# Designing a minibinder against an acylphosphatase

The target is the acylphosphatase of Rubellimicrobium rubrum.

Target sequence: MQGCPVQNDIANLDPSETRARFFISGKVDSQKFPGWIEHYAGRLGLQGRVSAVRPGEVEVIVSGPPDLLDALEIGCSLGPIEVLVDHVRRESLPG

Starting binder sequence: EEEEEEEEEKLMREFQEDVFEFLEEISKMRIDKEEKRRIKKKLRKAIKLFKRLFKSNSSRKAIKVFKKFIKDLMKEALEKAEEEEED

Co-folded model of the target and the binder:
Amino acid sequence: MQGCPVQNDIANLDPSETRARFFISGKVDSQKFPGWIEHYAGRLGLQGRVSAVRPGEVEVIVSGPPDLLDALEIGCSLGPIEVLVDHVRRESLPG
Amino acid sequence: EEEEEEEEEKLMREFQEDVFEFLEEISKMRIDKEEKRRIKKKLRKAIKLFKRLFKSNSSRKAIKVFKKFIKDLMKEALEKAEEEEED
């Protein structure tokens, strides 16, 4: 019953899940923005993590169902009150 | 004055919750792909406009307008979902 190798290989092969990188640009330098993104990614049931922060740009690596990735992408245009997003670009990542 | 800032943050948080609730509901709906794309595009534009109005000074008015927009957009989505079921 314990730890069979068969139990560990399904998540990476799930055709209903996709992996992507978001590039969020604008007035996005707020120290609250990374945590905000990760909070709402979790709200949607996605696995998402801020992978880089630069002046005027935040990068997020996220995986999950495609419709929910779209949802997070749109929602990231909002952000905390002090954030202004100009553009969100998506890059598909290989599984 | 500090109470006004706290209220604005609460209103923004409420707005954020409304947006994500809508996005979750739309993701569940059986709507034509093109119609779902159009609805998402409308929302994306509305979010940008709303955020500018919110920061410009009229947060309560902005949230009222946006809540009506979201309600109307959800009604549109529900009507399209019903049309597809009946066909």

Every structure and every change in binding described here is a computational prediction, unconfirmed by measurement.

## Charged edges and the loop at target I81

Trial 1 makes R44L in the starting design, which serves as the template until a better design replaces it. R44, on the binder's second helix, rests against target I74. The predicted call for R44L is that binding stays flat, so the template is unchanged. Leucine also rests against I74, suggesting that this contact needs only the hydrocarbon part of a side chain.

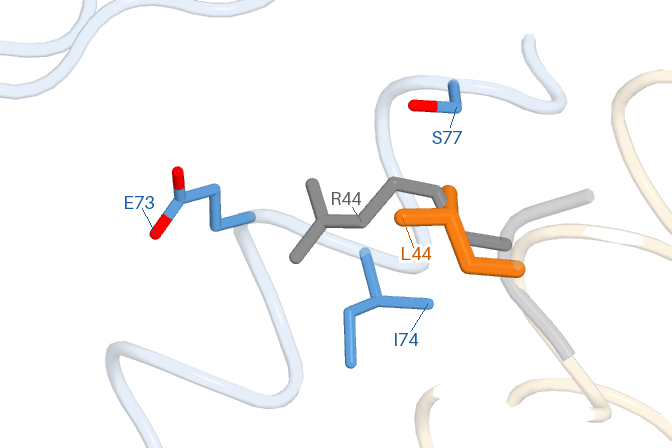
R44L near target E73, I74 and S77, with the old side chain in gray, the new one in orange and target residues in blue. Throughout, dashed lines are the polar contacts of just the one model drawn; the text goes by what most predictions agree on, which may be fewer bonds.

Trial 2 tests E24R. On the binder's first helix, E24 lies against target R43 and L44 and forms a salt bridge with R43. Predicted affinity turns out about the same. Arginine only grazes those residues, while binder S27 gains a hydrogen bond to the backbone of target D67 and binder F50 reaches target L78. The salt bridge seems dispensable, or these gains offset its loss.

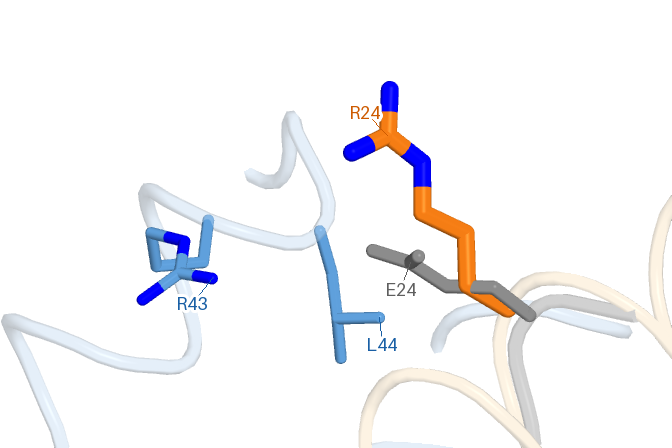
E24R beside target R43 and L44.

Trial 3 makes F54K, replacing a ring on the second helix that leans on target I81. Once it is made, the modelled interaction is about as strong as the template's. Lysine finds no lasting partner, however, and the binder sits differently, so the tie says little about what F54 contributes in the original arrangement.

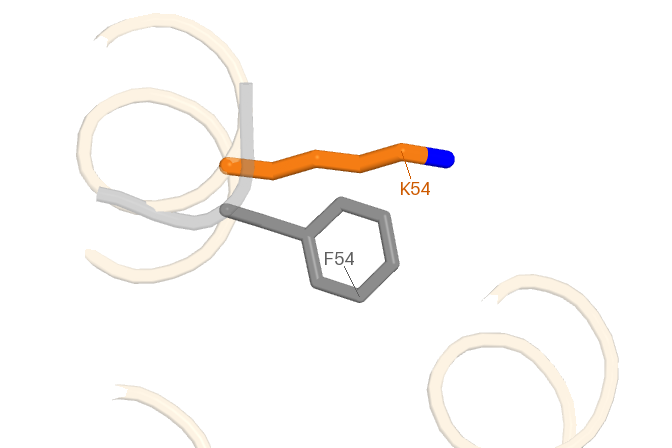
F54K with the template superposed on the mutant, and no target residue near enough to draw.

## The hydrophobic middle and its borders

Trial 4 combines E9Q, F20L and E21M on the first helix. E9 and E21 only brush target K32 and R43, respectively, whereas F20 nestles among target W36, Y40, L44 and G75. When these enter the template, predicted binding is greatly weakened. The mutant has no reliably predicted placement on the target. Losing the well-surrounded F20 ring is the likeliest cause, although the three mutations cannot be separated.

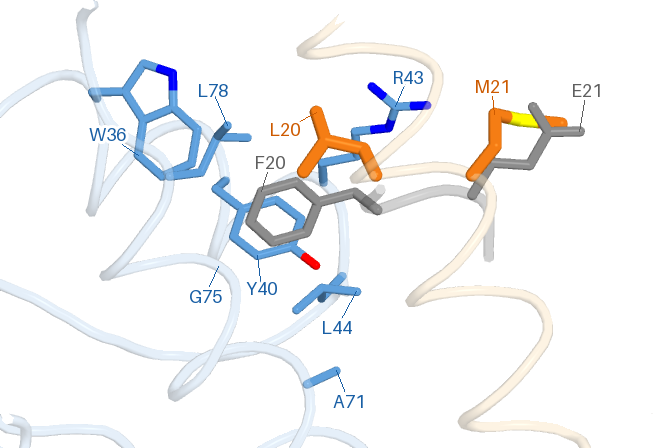
F20L and E21M, with target W36, Y40, R43, L44 and G75 among the residues drawn.

Trial 5 tests I47N. I47, on the second helix, sits against target S77 and L78. By the calculation, I47N appears to compromise binding severely. Asparagine holds no persistent contact, and the binder adopts another orientation. A polar amide is probably a poor partner for L78, since burying it costs hydrogen bonds to water that a leucine cannot replace.

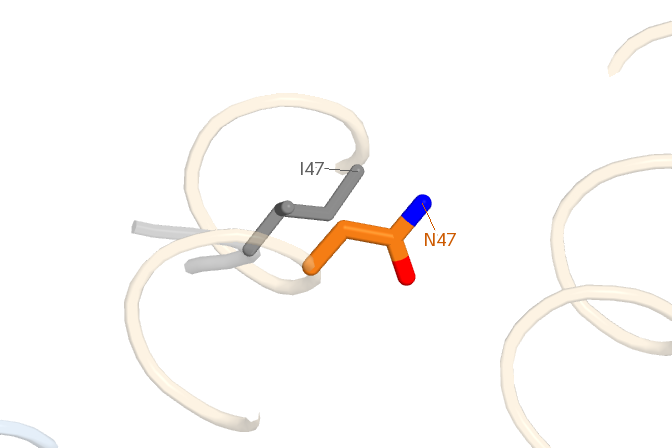
I47N with the template superposed on the mutant, and no target residue near enough to draw.

Trial 6 makes F54W, enlarging the ring that meets target I81. Per the model, it probably impairs recognition of the target. Tryptophan still touches I81, but binder K51 loses its hydrogen bond to the backbone of target P80. The extra bulk may disturb the fit against this loop.

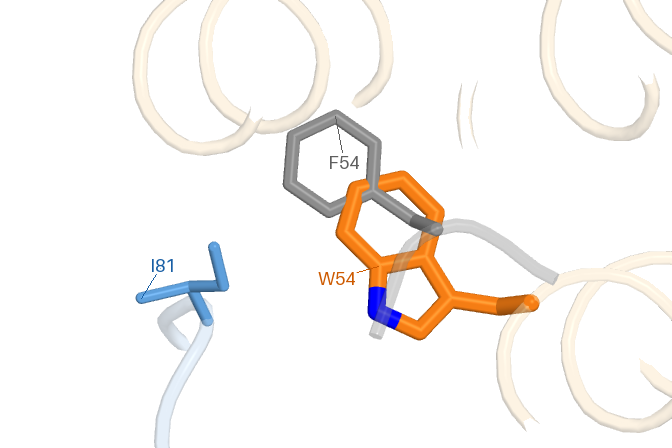
F54W beside target I81.

Trial 7 combines F20M, E24L and F54V. In the template, F20 contacts target W36, Y40, L44 and G75, E24 contacts target R43 and L44, and F54 meets target I81. The predicted call for this set is that binding goes down. M20 touches Y40, R43 and L44 and hydrogen-bonds to Y40 through its backbone, but misses W36 and G75. L24 keeps L44, V54 keeps I81, and binder E17 loses its hydrogen bond to Y40. Giving up two aromatic rings may loosen the fit, but no single mutation can be blamed.

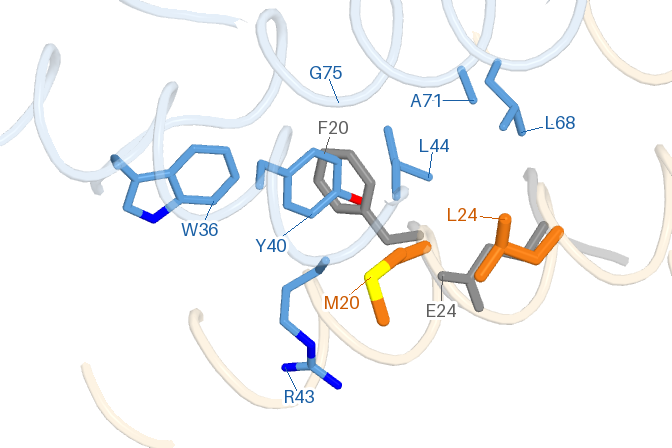
F20M and E24L, with target W36, Y40, R43 and L44 among the residues drawn.

Trial 8 brings together L23G, K40S and L43K. All three original residues touch target I74; L23 also reaches target A71, and K40 forms a salt bridge with target D70. Computed affinity turns out essentially unchanged. None of the replacements keeps a dependable contact, and the binder docks differently. The contacts do not explain the tie, and it does not show that the original arrangement can spare these side chains.

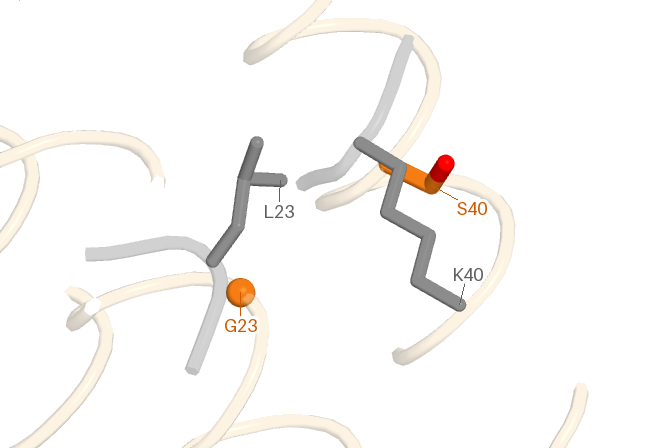
K40S and L23G with the template superposed on the mutant, and no target residue near enough to draw.

## Polar contacts around target I74 and L78

Trial 9 tests K48R. K48, on the second helix, donates a hydrogen bond to the backbone of target D86. With this mutation, the predicted interaction is preserved at the template's level. Arginine settles on no partner, and binder E24 slips off target L44. The bond to D86 probably contributes little, as is common for exposed hydrogen bonds that compete with water.

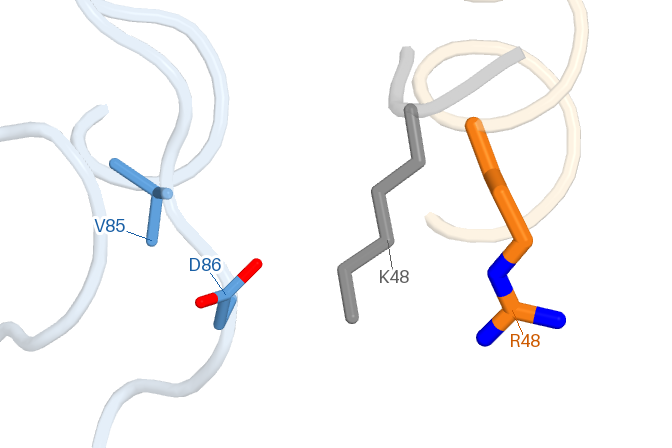
K48R near target V85 and D86.

Trial 10 combines Q16M, K40V and L43F. Q16, on the first helix, lies against target W36 and L78 and hydrogen-bonds to W36 and the backbone of target G79. K40 pairs with target D70 and, like L43, touches target I74. When the set is introduced, modelled binding is sharply weakened. M16 retains only L78, V40 retains only I74, and F43 touches both. Contacts shift elsewhere too, with binder F15 leaving L78 and binder L23 leaving target A71. Lost polar bonds and a disturbed fit may both contribute.

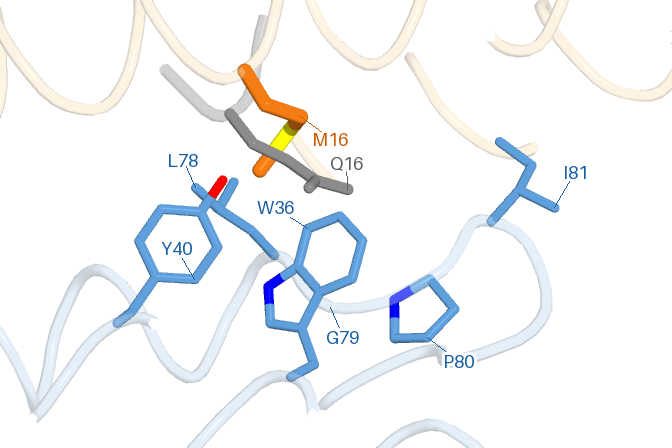
Q16M near target W36, Y40 and L78 through I81.

Trial 11 makes K51R. On the second helix, K51 rests against target L78 and I81 and hydrogen-bonds to the backbone of target L78, G79, P80 and V83. In the prediction, K51R appears neutral. Arginine bonds to the backbone of L78, P80, I81 and V83. Either positive side chain can evidently donate to the carbonyl oxygens where the target helix gives way to a loop.

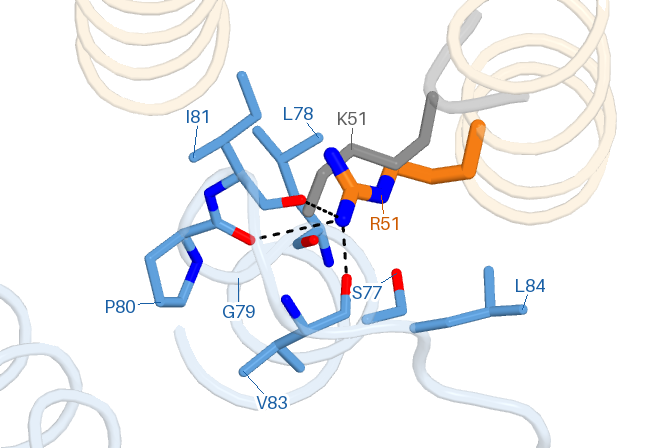
K51R beside target S77 through I81, V83 and L84.

Trial 12 tests R44M, again replacing the arginine that lies against target I74. Per the model, recognition probably remains intact. Methionine keeps I74 and adds target V88, while binder K40 gains a salt bridge with target E73 but approaches the like-charged target R90. As with leucine, a hydrocarbon contact seems sufficient here.

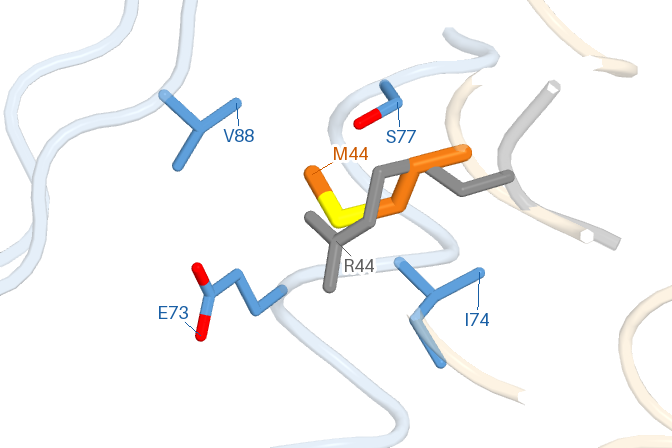
R44M among target E73, I74, S77 and V88.

Trial 13 combines E8Q, Q16F and E24H. E8 just skims target I81, Q16 contacts target W36, L78 and G79, and E24 pairs with target R43 beside L44. The computed call for this trio is that binding falls steeply. No trustworthy arrangement of the complex emerges. Q16F is a plausible suspect, because phenylalanine cannot make glutamine's hydrogen bonds, but its effect is not isolated.

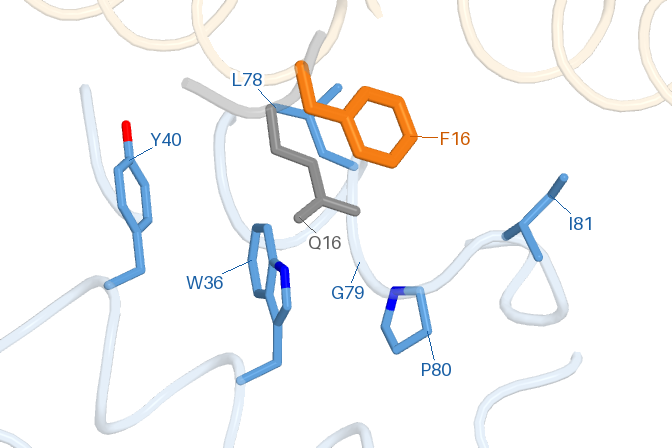
Q16F near target W36, Y40 and L78 through I81.

Trial 14 makes K40N, removing the lysine that pairs with target D70 and touches target I74. Predicted affinity turns out level with the template's. Asparagine retains I74 without the salt bridge, which suggests that this charge pair is optional.

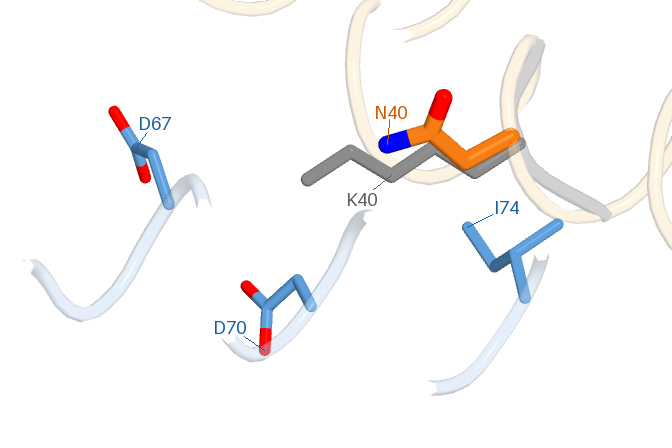
K40N near target D67, D70 and I74.

Trial 15 tests Q16W alone, replacing the amide that hydrogen-bonds to target W36 and G79 and lies against target L78. Once it is made, the modelled interaction is undermined. Tryptophan touches target W36, Y40, L78 and G79 but makes neither hydrogen bond. Binder F15 and V19 lose L78, and binder L43 loses target I74. The large ring probably sacrifices polar bonds while pushing its neighbors out of place.

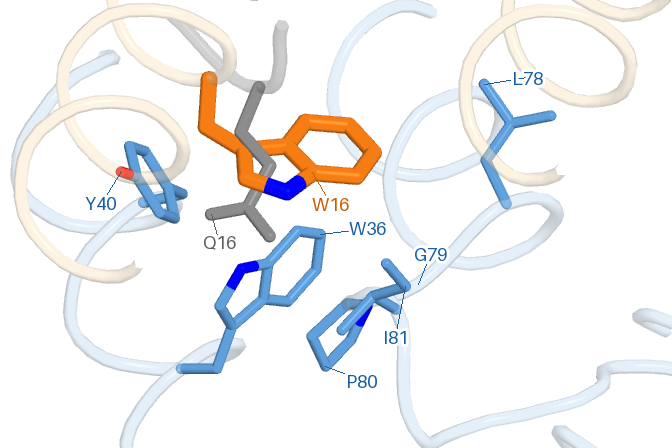
Q16W near target W36, Y40 and L78 through I81.

## The target loop and the charged rim

Trial 16 makes M12H on the first helix, where methionine touches target I81. When it is introduced, predicted binding is improved, and this design becomes the template. Histidine lies against target L78, P80 and I81, so its flat ring probably covers the loop more fully. Nearby, binder E9 reaches I81, and binder Q16 trades its hydrogen bond to target G79 for one to target Y40.

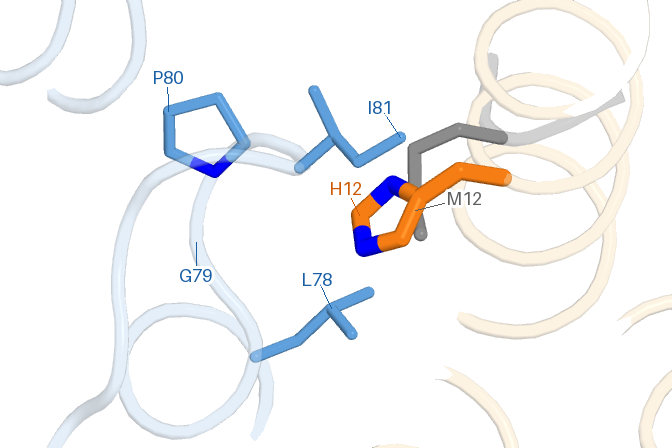
M12H beside target L78, G79, P80 and I81.

Trial 17 combines E17W, K40R and I47V. In the new template, E17 hydrogen-bonds to target Y40 and pairs with target R43, K40 pairs with target D67 and D70 and touches I74, and I47 meets target I74 and L78. By the calculation, the combination appears to compromise binding, so M12H alone is carried forward. W17 hardly reaches R43, R40 keeps a salt bridge only with D67, and V47 touches target S77 and L78. Binder H12 also loses L78. Lost polar bonds or the smaller side chain at 47 could be responsible.

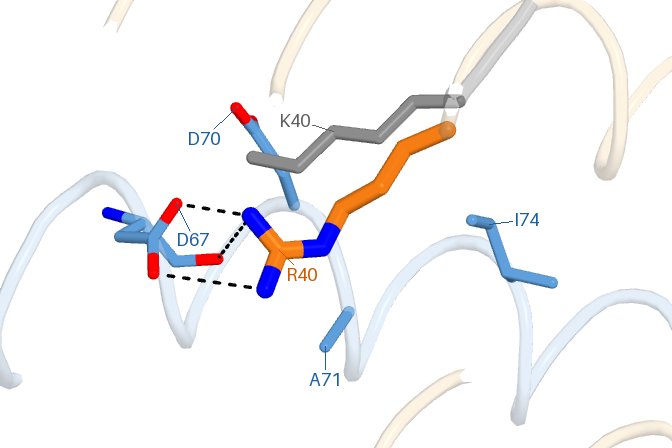
K40R near target D67, D70, A71 and I74.

Trial 18 tests K51E, reversing the charge of the lysine that bonds to the backbone of target L78, P80 and V83. Per the model, it probably impairs recognition. Glutamate makes no sustained contact, and the binder shifts to another position. Unlike lysine and arginine, it cannot donate hydrogen bonds to those carbonyls and is likely repelled by them.

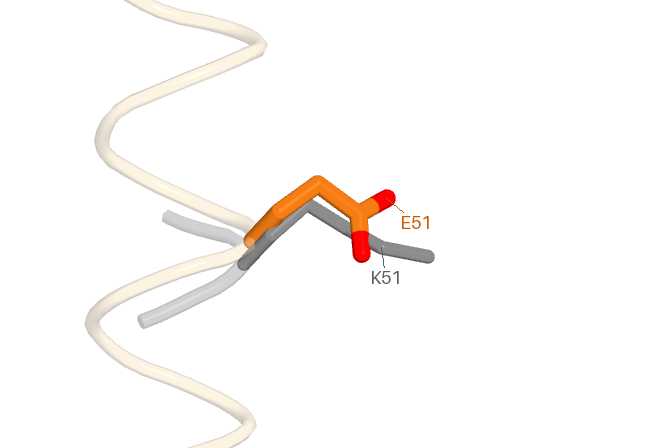
K51E with the template superposed on the mutant, and no target residue near enough to draw.

Trial 19 combines E9G, E24L and E85A. E9 touches target I81, E24 forms a salt bridge with target R43, and E85, on the third helix, has no regular partner on the target. The predicted call for this set is that binding goes up, and it becomes the template. G9 scarcely meets I81, A85 makes no lasting contact, and L24 rests against target L44. Binder Q16 returns from target Y40 to G79, while binder F20 gains R43 and leaves target W36 and G75. The leucine pairing may help, but E24L also belongs to the unfavorable set in trial 7, and no mutation here earns the credit alone.

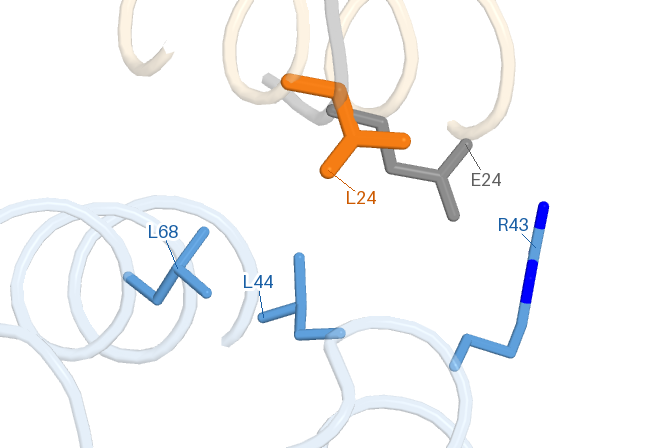
E24L near target R43, L44 and L68.

## What the target asks of a binder

The best design carries E9G, M12H, E24L and E85A. It is predicted to bind far better than the starting design, with a confidently modelled interface.

Final binder sequence: EEEEEEEEGKLHREFQEDVFEFLLEISKMRIDKEEKRRIKKKLRKAIKLFKRLFKSNSSRKAIKVFKKFIKDLMKEALEKAEEEAED

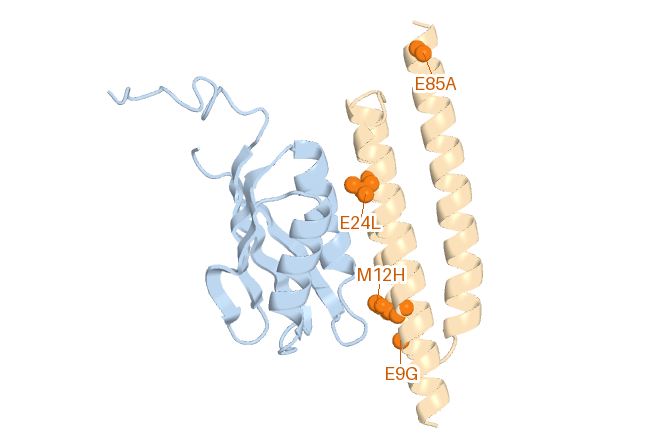
The final complex, with the target in pale blue, the binder in pale orange and side chains that differ from the start as orange spheres.

The predictions favor hydrophobic cover for the target's helical face. Binder F15, V19, I47 and F50 surround target L78, while binder L23 and L43 meet target I74. Binder F20 lies against target Y40, R43 and L44, with binder L24 joining it at L44. Position 47 does best with isoleucine, and phenylalanine is the safest choice at 20, although its replacements are tested only in combinations.

At the target loop from G79 to V83, the predictions favor histidine at binder position 12, glutamine at 16 and a positive hydrogen-bond donor, lysine or arginine, at 51. Phenylalanine at 54 suits target I81 better than tryptophan does.

The rim is more forgiving. Binder E17 pairs with target R43, and binder K36 and K40 with the target's acidic patch at D67 and D70, yet individual substitutions at binder positions 24, 40, 44 and 48 leave predicted binding about the same. The changes to avoid are a polar amide at 47, a negative charge at 51, and bulky tryptophan at 16 or 54.